Q: The target is a BAH domain-containing protein from flowering plants (Mesangiospermae): MAKTKPGRKDLDSYTIKGTNKVVRPGDCVLMRPSDTDKPPYVALVEKIEADHRNSVKVRVRWYYRPEESIGGRRQFHGAKELFLSDHYDVQSAHTIEGKCTVHSFKNYSKLENVGAEDYFCRFEYKASTGGFTPDRVAVYCKCEMPYNPDDLMVQCEGCKDW

The starting binder is a 125-residue nanobody: QLQLQESGPGLVKPSETLSLTCTVSGGSISIMAYLWGWIRQPPGKGLEWIGHIYPPGSASYNPSLENRVTISVDTSKNQFSLKLSSVTAADTAVYYCARGILTVDDDSDYDFDYRGQGTLVTVSS

The two are predicted to dock like this:
């Protein structure tokens, strides 16, 4: 059960240290991992708070990379695919390295150029059980192959309708 | 099946650093819903939580040990480690590595659901 503590203050925004980039609730961010050889974690910022010591914290909802889920990365998962988890957390705003965009699968598929800070999400993920919503890949081509948006395929009629 | 295996020296001299590694097999340390920790049992006593690491975040330590303990993770080797500095005879114990699971309602209320067989570390001259 979440409790409001005296001395916490909601903030409208946070400026990423060493940059002029501003983070607001609703933005997606890249967060520094403790293992420096790993890619950054991706989170949805839900709330920004300061405590009495002016320490800035962010309340986040984690996105998981497929390899960070219990089921692991499958062949149909894109390189930039993320799952929106039910895993909430509080982190120091210091760990935010930058902003990113997590697109719907439909919008991601329409991008002319996929940048380093572009991702997509088509599944919600239950962190405690490993379950997905929807509970299976909802779209496949008549080739009976799961669709991976990173594959350059000879298009069949079913795949084009995506 | 998940298996946790402790490794490291079984004998450590006083004032030196105890160093242990836990190798995880049958599962991935990269799973974000899990946390990885160390517990110990001194001879004739109950279990004592040392600390844990949560890879998206930072480590949390038993306040009685926090000035001497470091827990770290090496995702490329699927391992995590314990370093406990300035040891004394009071640090003699069976050390276990363990996995905990994130609970939905309370980020401070988790139990380790797997642990290794344990390794005895004796602090002695």
């Amino acid at each position: 059960m979440a409790k409001t503590k005296p001395g916490r203050k909601d903030l409208d925004s946070y400026t990423i240290k060493g940059t002029n980039k501003v983070v607001r609730p609703g933005d997606c961010v890249l967060m520094r991992p403790s293992d420096t050889d790993k890619p950054p974690y991706v989170a949805l910022v839900e709330k920004i708070e300061a405590d009495h010591r002016n320490s800035v914290k962010v309340r986040v909802r984690w996105y998981y990379r497929p390899e960070e889920s219990i089921g692991g990365r499958r062949q149909f998962h894109g390189a930039k695919e993320l799952f929106l988890s039910d895993h909430y957390d509080v982190q120091s705003a210091h760990t935010i390295e930058g902003k990113c965009t997590v697109h719907s699968f439909k919008n991601y598929s329409k991008l002319e150029n996929v940048g380093a800070e572009d991702y997509f999400c088509r599944f919600e993920y239950k962190a405690s059980t490993g379950g997905f919503t929807p509970d299976r890949v909802a779209v496949y081509c008549k080739c009976e192959m799961p669709y991976n948006p990173d594959d350059l395929m000879v298009q069949c009629e079913g795949c084009k309708d995506w | 099946q998940l298996q946790l295996q402790e490794s490291g020296p079984g004998l450590v001299k006083p004032s030196e650093t105890l160093s242990l590694t836990c190798t995880v097999s049958g599962g991935s340390i990269s799973i974000m819903a899990y946390l990885w920790g160390w517990i110990r049992q001194p001879p004739g006593k109950g279990l004592e939580w040392i600390g844990h690491i949560y890879p998206p975040g930072s480590a949390s330590y038993n306040p009685s040990l926090e000035n001497r303990v470091t827990i770290s993770v090496d995702t490329s080797k699927n391992q995590f480690s314990l370093k406990l500095s300035s040891v004394t005879a009071a640090d003699t114990a069976v050390y276990y590595c363990a996995r905990g699971i994130l609970t939905v309602d309370d980020d401070s209320d988790y139990d380790f659901d797997y642990r290794g067989q344990g390794t005895l570390v004796t602090v002695s001259s």

Where do they meet?

A: In the binder's CDR1 loop, Ile31 rests on target Ser69 and Ile70, and Ala33 on target Ala127. Between them, Met32 nestles against target Tyr41, Trp62, Tyr64 and Glu68. In CDR2, Tyr54 hydrogen-bonds to target His87 and Asp89, while Pro56 lies against target Tyr41 and Trp62. In CDR3, Leu102 leans on target His87. Numbering is sequential along each chain, with no antibody scheme.

All structures and outcomes here are computed predictions, not measurements.

Q: Does Ile31Leu in the binder give the target a stronger partner?

A: No, a far weaker one is predicted. Isoleucine fits against target Ser69 and Ile70, whereas the leucine variant has no reliable pose. The two are equally large and hydrophobic, so the position of the branch probably matters.

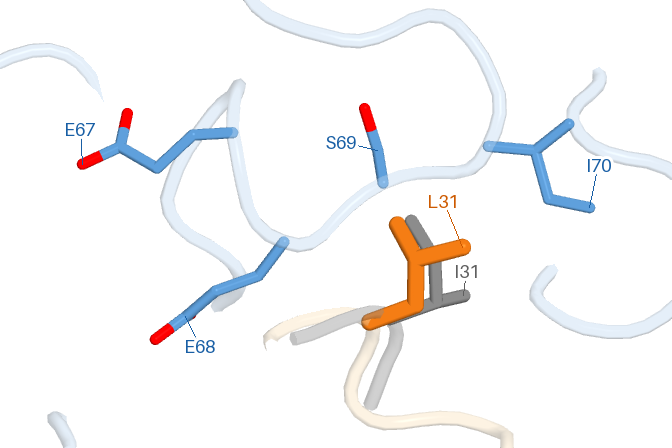
Ile31Leu near target Glu67, Glu68, Ser69 and Ile70, with the old side chain gray, the new one orange and target residues blue. Throughout, dashed lines are the polar contacts of just the one model drawn; the discussion ignores those that don't recur across predictions.

Q: How does combining Ile31Leu, Ala33Val and Val104Thr alter the interaction?

A: The predicted interaction is greatly diminished. The original residues touch target Ser69, Ile70, Ala127 and, faintly, Ser128, but the variant cannot be placed with confidence. Ile31Leu does that alone, so the other mutations cannot be judged.

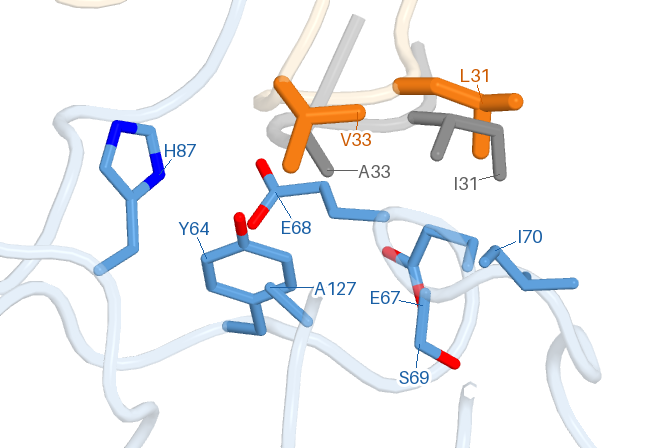
Ile31Leu and Ala33Val amid target residues including Ser69, Ile70 and Ala127.

Q: Verdict on Ile31Leu with Ser108Asp and Asp111Ser?

A: Strongly detrimental, by prediction. Binder positions 108 and 111 have no lasting target contact beforehand, and the new pose is uncertain. Moving a negative charge along CDR3 does not rescue Ile31Leu.

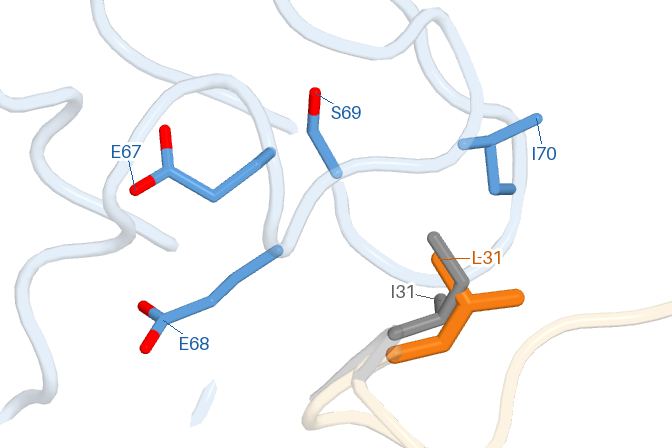
Ile31Leu beside target Glu67, Glu68, Ser69 and Ile70.

Q: Is Ile31Gly worth pursuing?

A: No, it is expected to bind far worse. Glycine removes the side chain that meets target Ser69 and Ile70, and no dependable pose emerges. Lost packing and a floppier loop could both contribute.

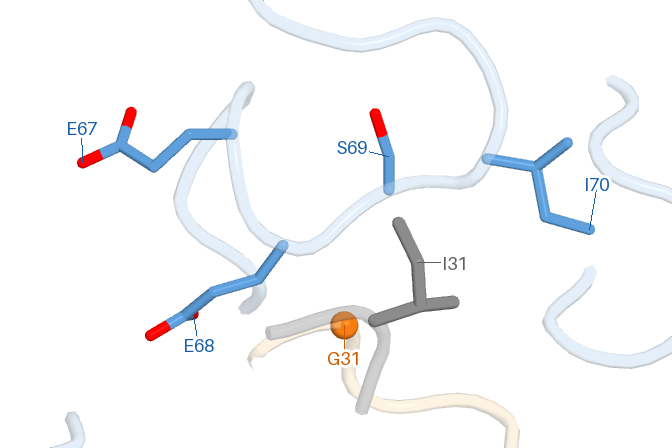
Ile31Gly laid onto the earlier pose, near target Ser69 and Ile70.

Q: Is Ile31Tyr bad news for binding?

A: Yes, predicted binding suffers, though less than with leucine or glycine. A long aromatic side chain may not fit where isoleucine meets target Ser69 and Ile70, but the pose is too uncertain to tell.

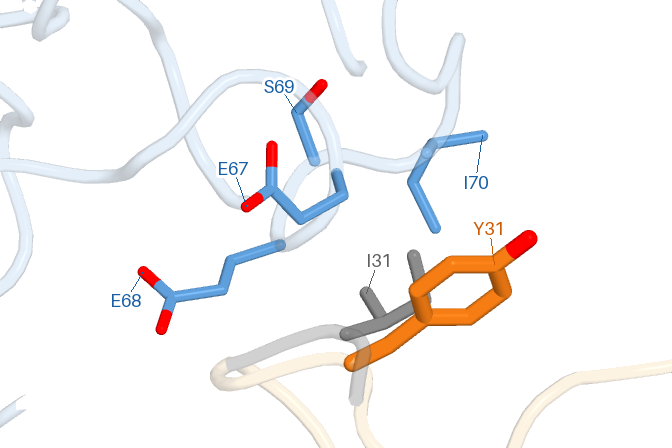
Ile31Tyr with target Glu67, Glu68, Ser69 and Ile70.

Q: Should I expect Gly57Pro to leave binding intact or change it?

A: Expect a change for the worse. Binder Gly57 only grazes target Ser34 and Gln91, and the variant has no trustworthy pose, so contacts explain little. Proline may restrict a turn that glycine makes easily.

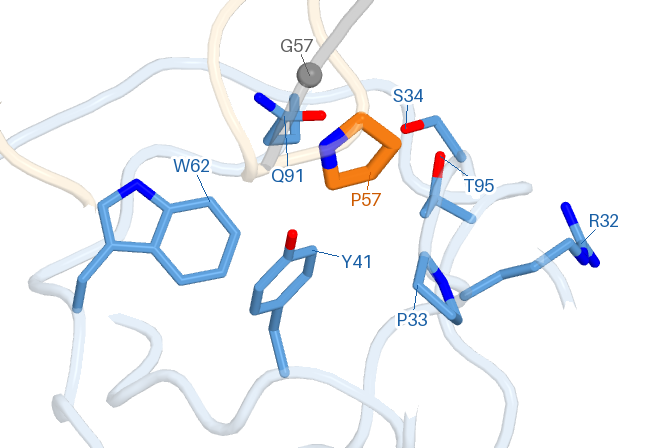
Gly57Pro among target residues including Ser34, Trp62 and Gln91.

Q: Do Pro55Ala, Val104Gly and Asp105Ser together make a stronger partner?

A: Yes, a stronger one is predicted, and this variant replaces the start as the incumbent, the design to beat. Ala55 keeps proline's backbone hydrogen bond to target Tyr41, and Gly104 gives up a faint touch on target Ser128. Ser105 forms a backbone-to-backbone hydrogen bond with target Tyr88, where aspartate had no stable contact. That bond may help, but this variant alone cannot apportion credit.

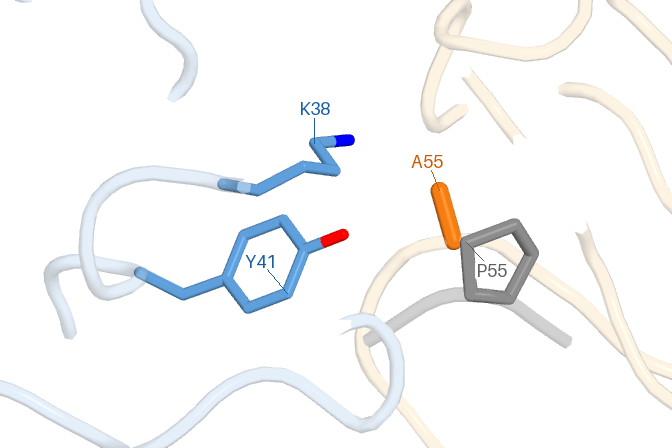
Pro55Ala beside target Lys38 and Tyr41.

Q: What do Ser30Thr, Tyr54Phe and Gly57Arg do to the incumbent's interaction?

A: They are predicted to diminish it. Thr30 remains peripheral, and Arg57 reaches target Trp62. Phe54 still meets target His87 but, lacking the hydroxyl, loses the hydrogen bond to target Asp89. Binder Thr75 also loses its backbone bond to target Asp35. The lost bonds are plausible causes, though no mutation is isolated.

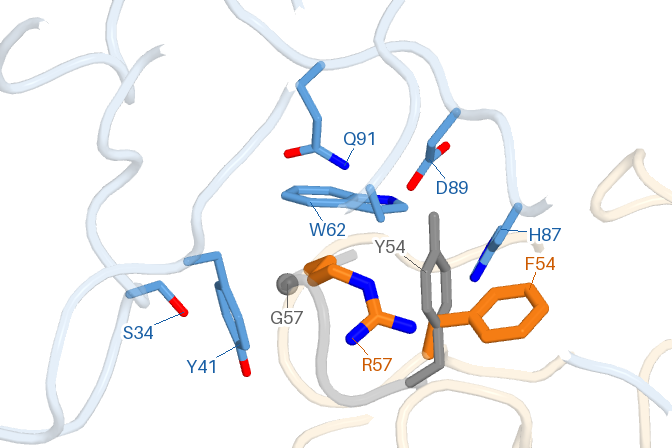
Gly57Arg and Tyr54Phe amid target residues including Trp62, His87 and Asp89.

Q: Your verdict on Ala33Tyr?

A: Severely detrimental in the prediction. Alanine's methyl group sits against target Ala127, and with tyrosine no convincing pose is found. There is probably too little room for a ring.

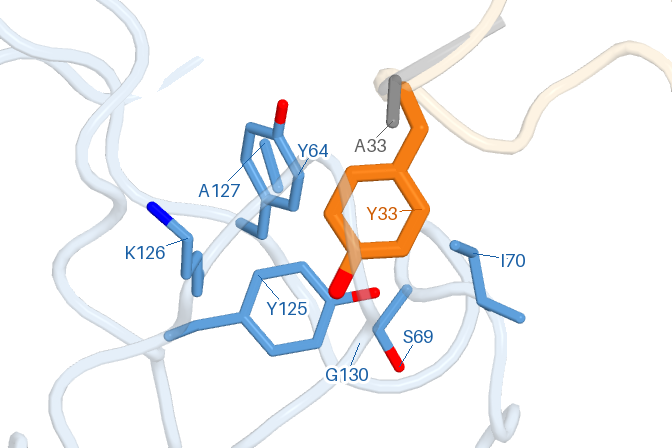
Ala33Tyr laid onto the earlier pose, near target Tyr64, Ile70 and Ala127.

Q: Is the reversal Ser105Asp worth pursuing?

A: No, it is predicted to bind worse. Aspartate rests against target Tyr88 but lacks serine's backbone bond to it. This isolates Ser105 as useful in the incumbent, perhaps because a small, neutral side chain lets the backbones align.

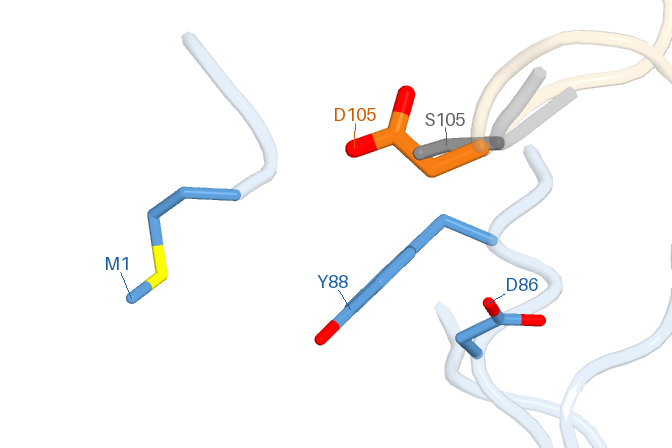
Ser105Asp with target Met1, Asp86 and Tyr88.

Q: Does Ile31His spell trouble?

A: Yes, computed binding suffers badly. The fit against target Ser69 and Ile70 gives way to an unreliable pose. A flat, polar ring seems a poor substitute for isoleucine's branched hydrocarbon.

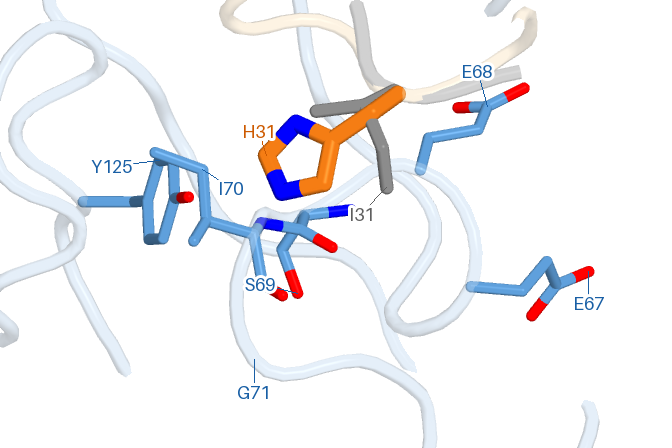
Ile31His laid onto the earlier pose, near target Ser69, Ile70 and Tyr125.

Q: Would Ala33Leu, Leu102Asp and Ser105Lys leave binding intact or change it?

A: They change it for the worse, as modelled. Leu33 adds target His87 to its Ala127 contact, but Asp102 only brushes that histidine, and Lys105 loses the bond to target Tyr88. The binder shifts, gaining a backbone bond from Ala55 to target Ser34 while losing Ile31's contact with target Ser69 and Ser58's bond to target Gln91. No single mutation can take the blame.

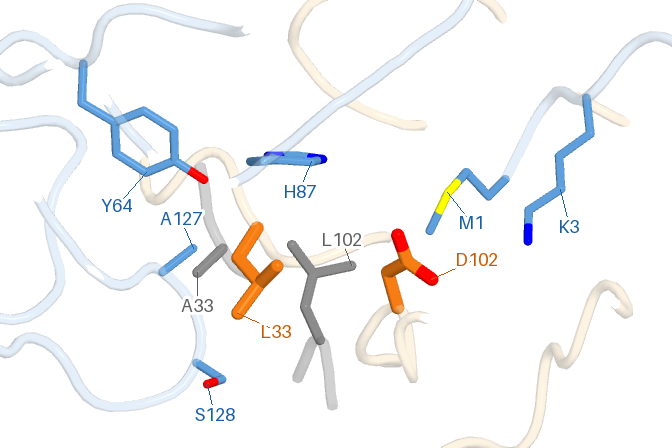
Ala33Leu and Leu102Asp amid target residues including His87 and Ala127.

Q: Does Ser58Phe give the target a stronger partner than the incumbent?

A: No, a weaker one is expected. It trades serine's hydrogen bond to target Gln91 for packing against target Pro33, Tyr41, Trp62 and Gln91. Binder Ile101 gains target Ser128, but binder Pro56 loses target Trp62, and Thr75 its backbone bond to target Asp35. The ring may displace better interactions than it supplies.

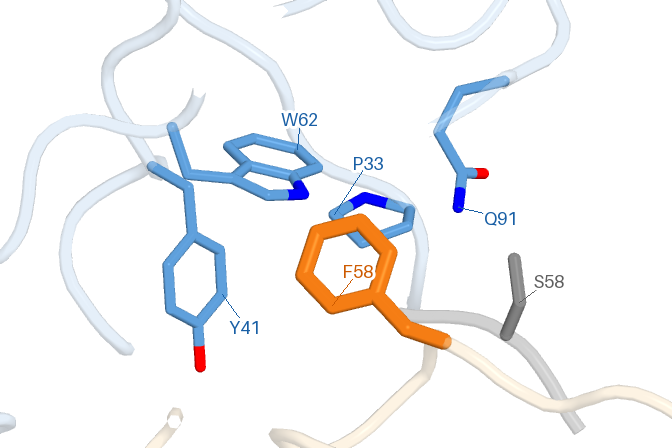
Ser58Phe with target Pro33, Tyr41, Trp62 and Gln91.

Q: How does Leu102Phe alter the interaction?

A: The predicted interaction is enhanced, and the mutation joins the incumbent. Phenylalanine keeps leucine's contact with target His87 and reaches target Ala127, while binder Ile101 settles on target Ser128. A broad aromatic face plausibly suits the histidine ring. Elsewhere, target Asp35 loses its hydrogen bonds with binder Thr75, but also its closeness to the like charge of binder Asp74.

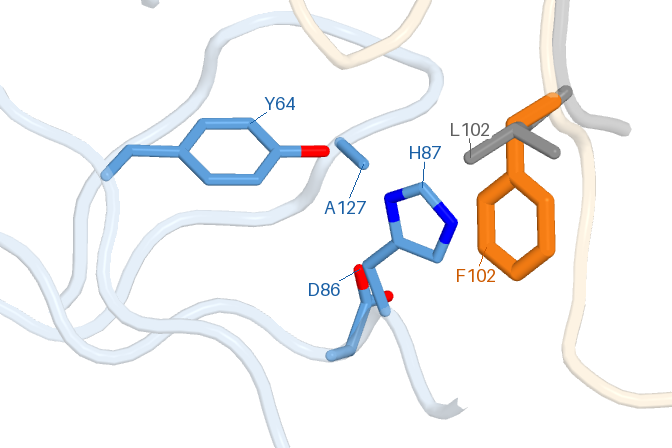
Leu102Phe with target Tyr64, Asp86, His87 and Ala127.

Q: And the verdict on Phe102Ser?

A: Detrimental, by prediction. Serine scarcely reaches target His87 and loses target Ala127. The binder moves and forms new hydrogen bonds, yet its Ala33 comes off target Ala127 and its Pro56 off target Tyr41. Together with the leucine and aspartate variants, this suggests that position 102 needs nonpolar bulk.

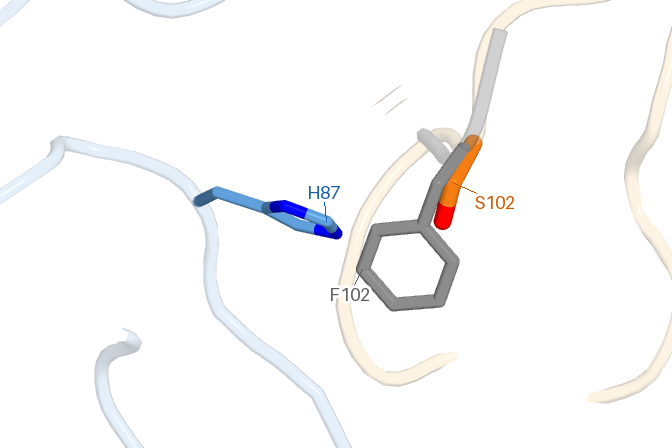
Phe102Ser beside target His87, with the old binder laid onto the new pose.

Q: Is Tyr54Asn worth pursuing?

A: Yes, it is predicted to bind far better and becomes the incumbent. Tyrosine hydrogen-bonds to target Trp62 and Asp89 and presses on target His87 and Asp89; asparagine keeps only the Asp89 bond. The gains lie elsewhere: binder Ile31 reaches target Glu68, Ala33 meets target Tyr64, and Thr75 makes a backbone bond to target Lys38. A shorter side chain may let the binder seat better while preserving the bond that phenylalanine cannot make.

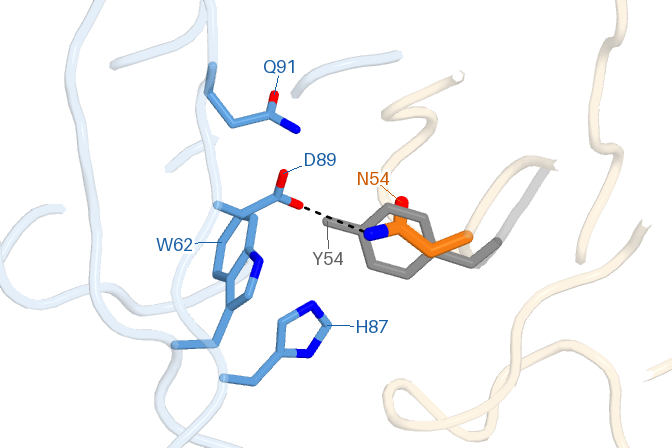
Tyr54Asn with target Trp62, His87, Asp89 and Gln91.

Q: On this incumbent, is Ile31Leu bad news?

A: Yes, predicted binding suffers. This time a pose holds: leucine keeps target Glu68 but loses Ser69 and Ile70, and binder Ala33 parts from target Tyr64. That supports the idea that isoleucine's shape matters here.

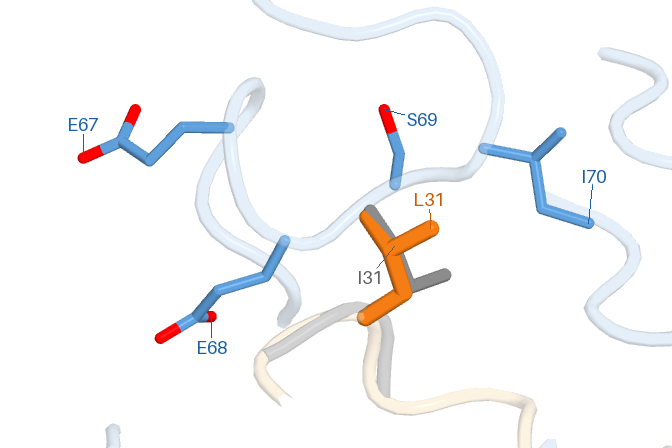
Ile31Leu near target Glu67, Glu68, Ser69 and Ile70.

Q: Which design comes out best overall?

A: The one carrying Tyr54Asn, Pro55Ala, Leu102Phe, Val104Gly and Asp105Ser, predicted to bind far better than the start, with a confidently modelled interface: QLQLQESGPGLVKPSETLSLTCTVSGGSISIMAYLWGWIRQPPGKGLEWIGHINAPGSASYNPSLENRVTISVDTSKNQFSLKLSSVTAADTAVYYCARGIFTGSDDSDYDFDYRGQGTLVTVSS

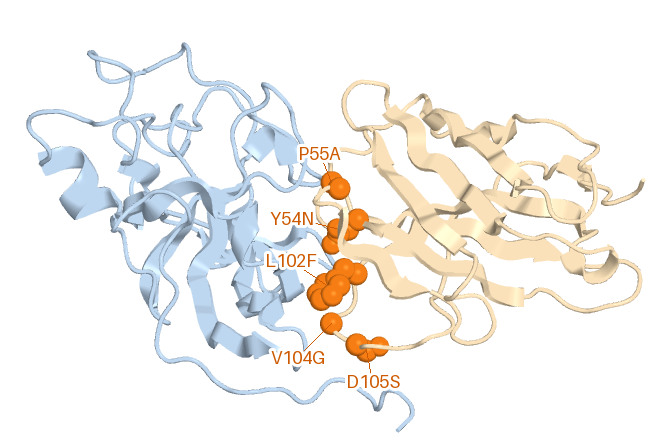
The whole final complex, target pale blue and binder pale orange, with side chains that differ from the start as orange spheres.

Q: What does this target want from a binder?

A: The predictions favor a closely fitted, hydrophobic CDR1: isoleucine at 31 against target Glu68, Ser69 and Ile70, and a small residue such as alanine at 33 against target Tyr64 and Ala127. Binder Met32 and Pro56 cover target Tyr41 and Trp62, though neither is tested by mutation.

They also favor a compact hydrogen-bond donor at 54 for target Asp89, and an aromatic ring at 102 for target His87. Serine is preferred to phenylalanine at 58, where it ends up bonding to target Asp89. Serine also beats aspartate at 105, although its bond to target Tyr88 is not among the final design's main contacts. The separate value of Ala55 and Gly104 remains unknown.

The predictions argue against leucine, glycine, tyrosine or histidine at 31, large rings at 33 or 58, proline at 57, and small polar residues at 102. Extra contacts at one position tend not to pay when its neighbors lose theirs.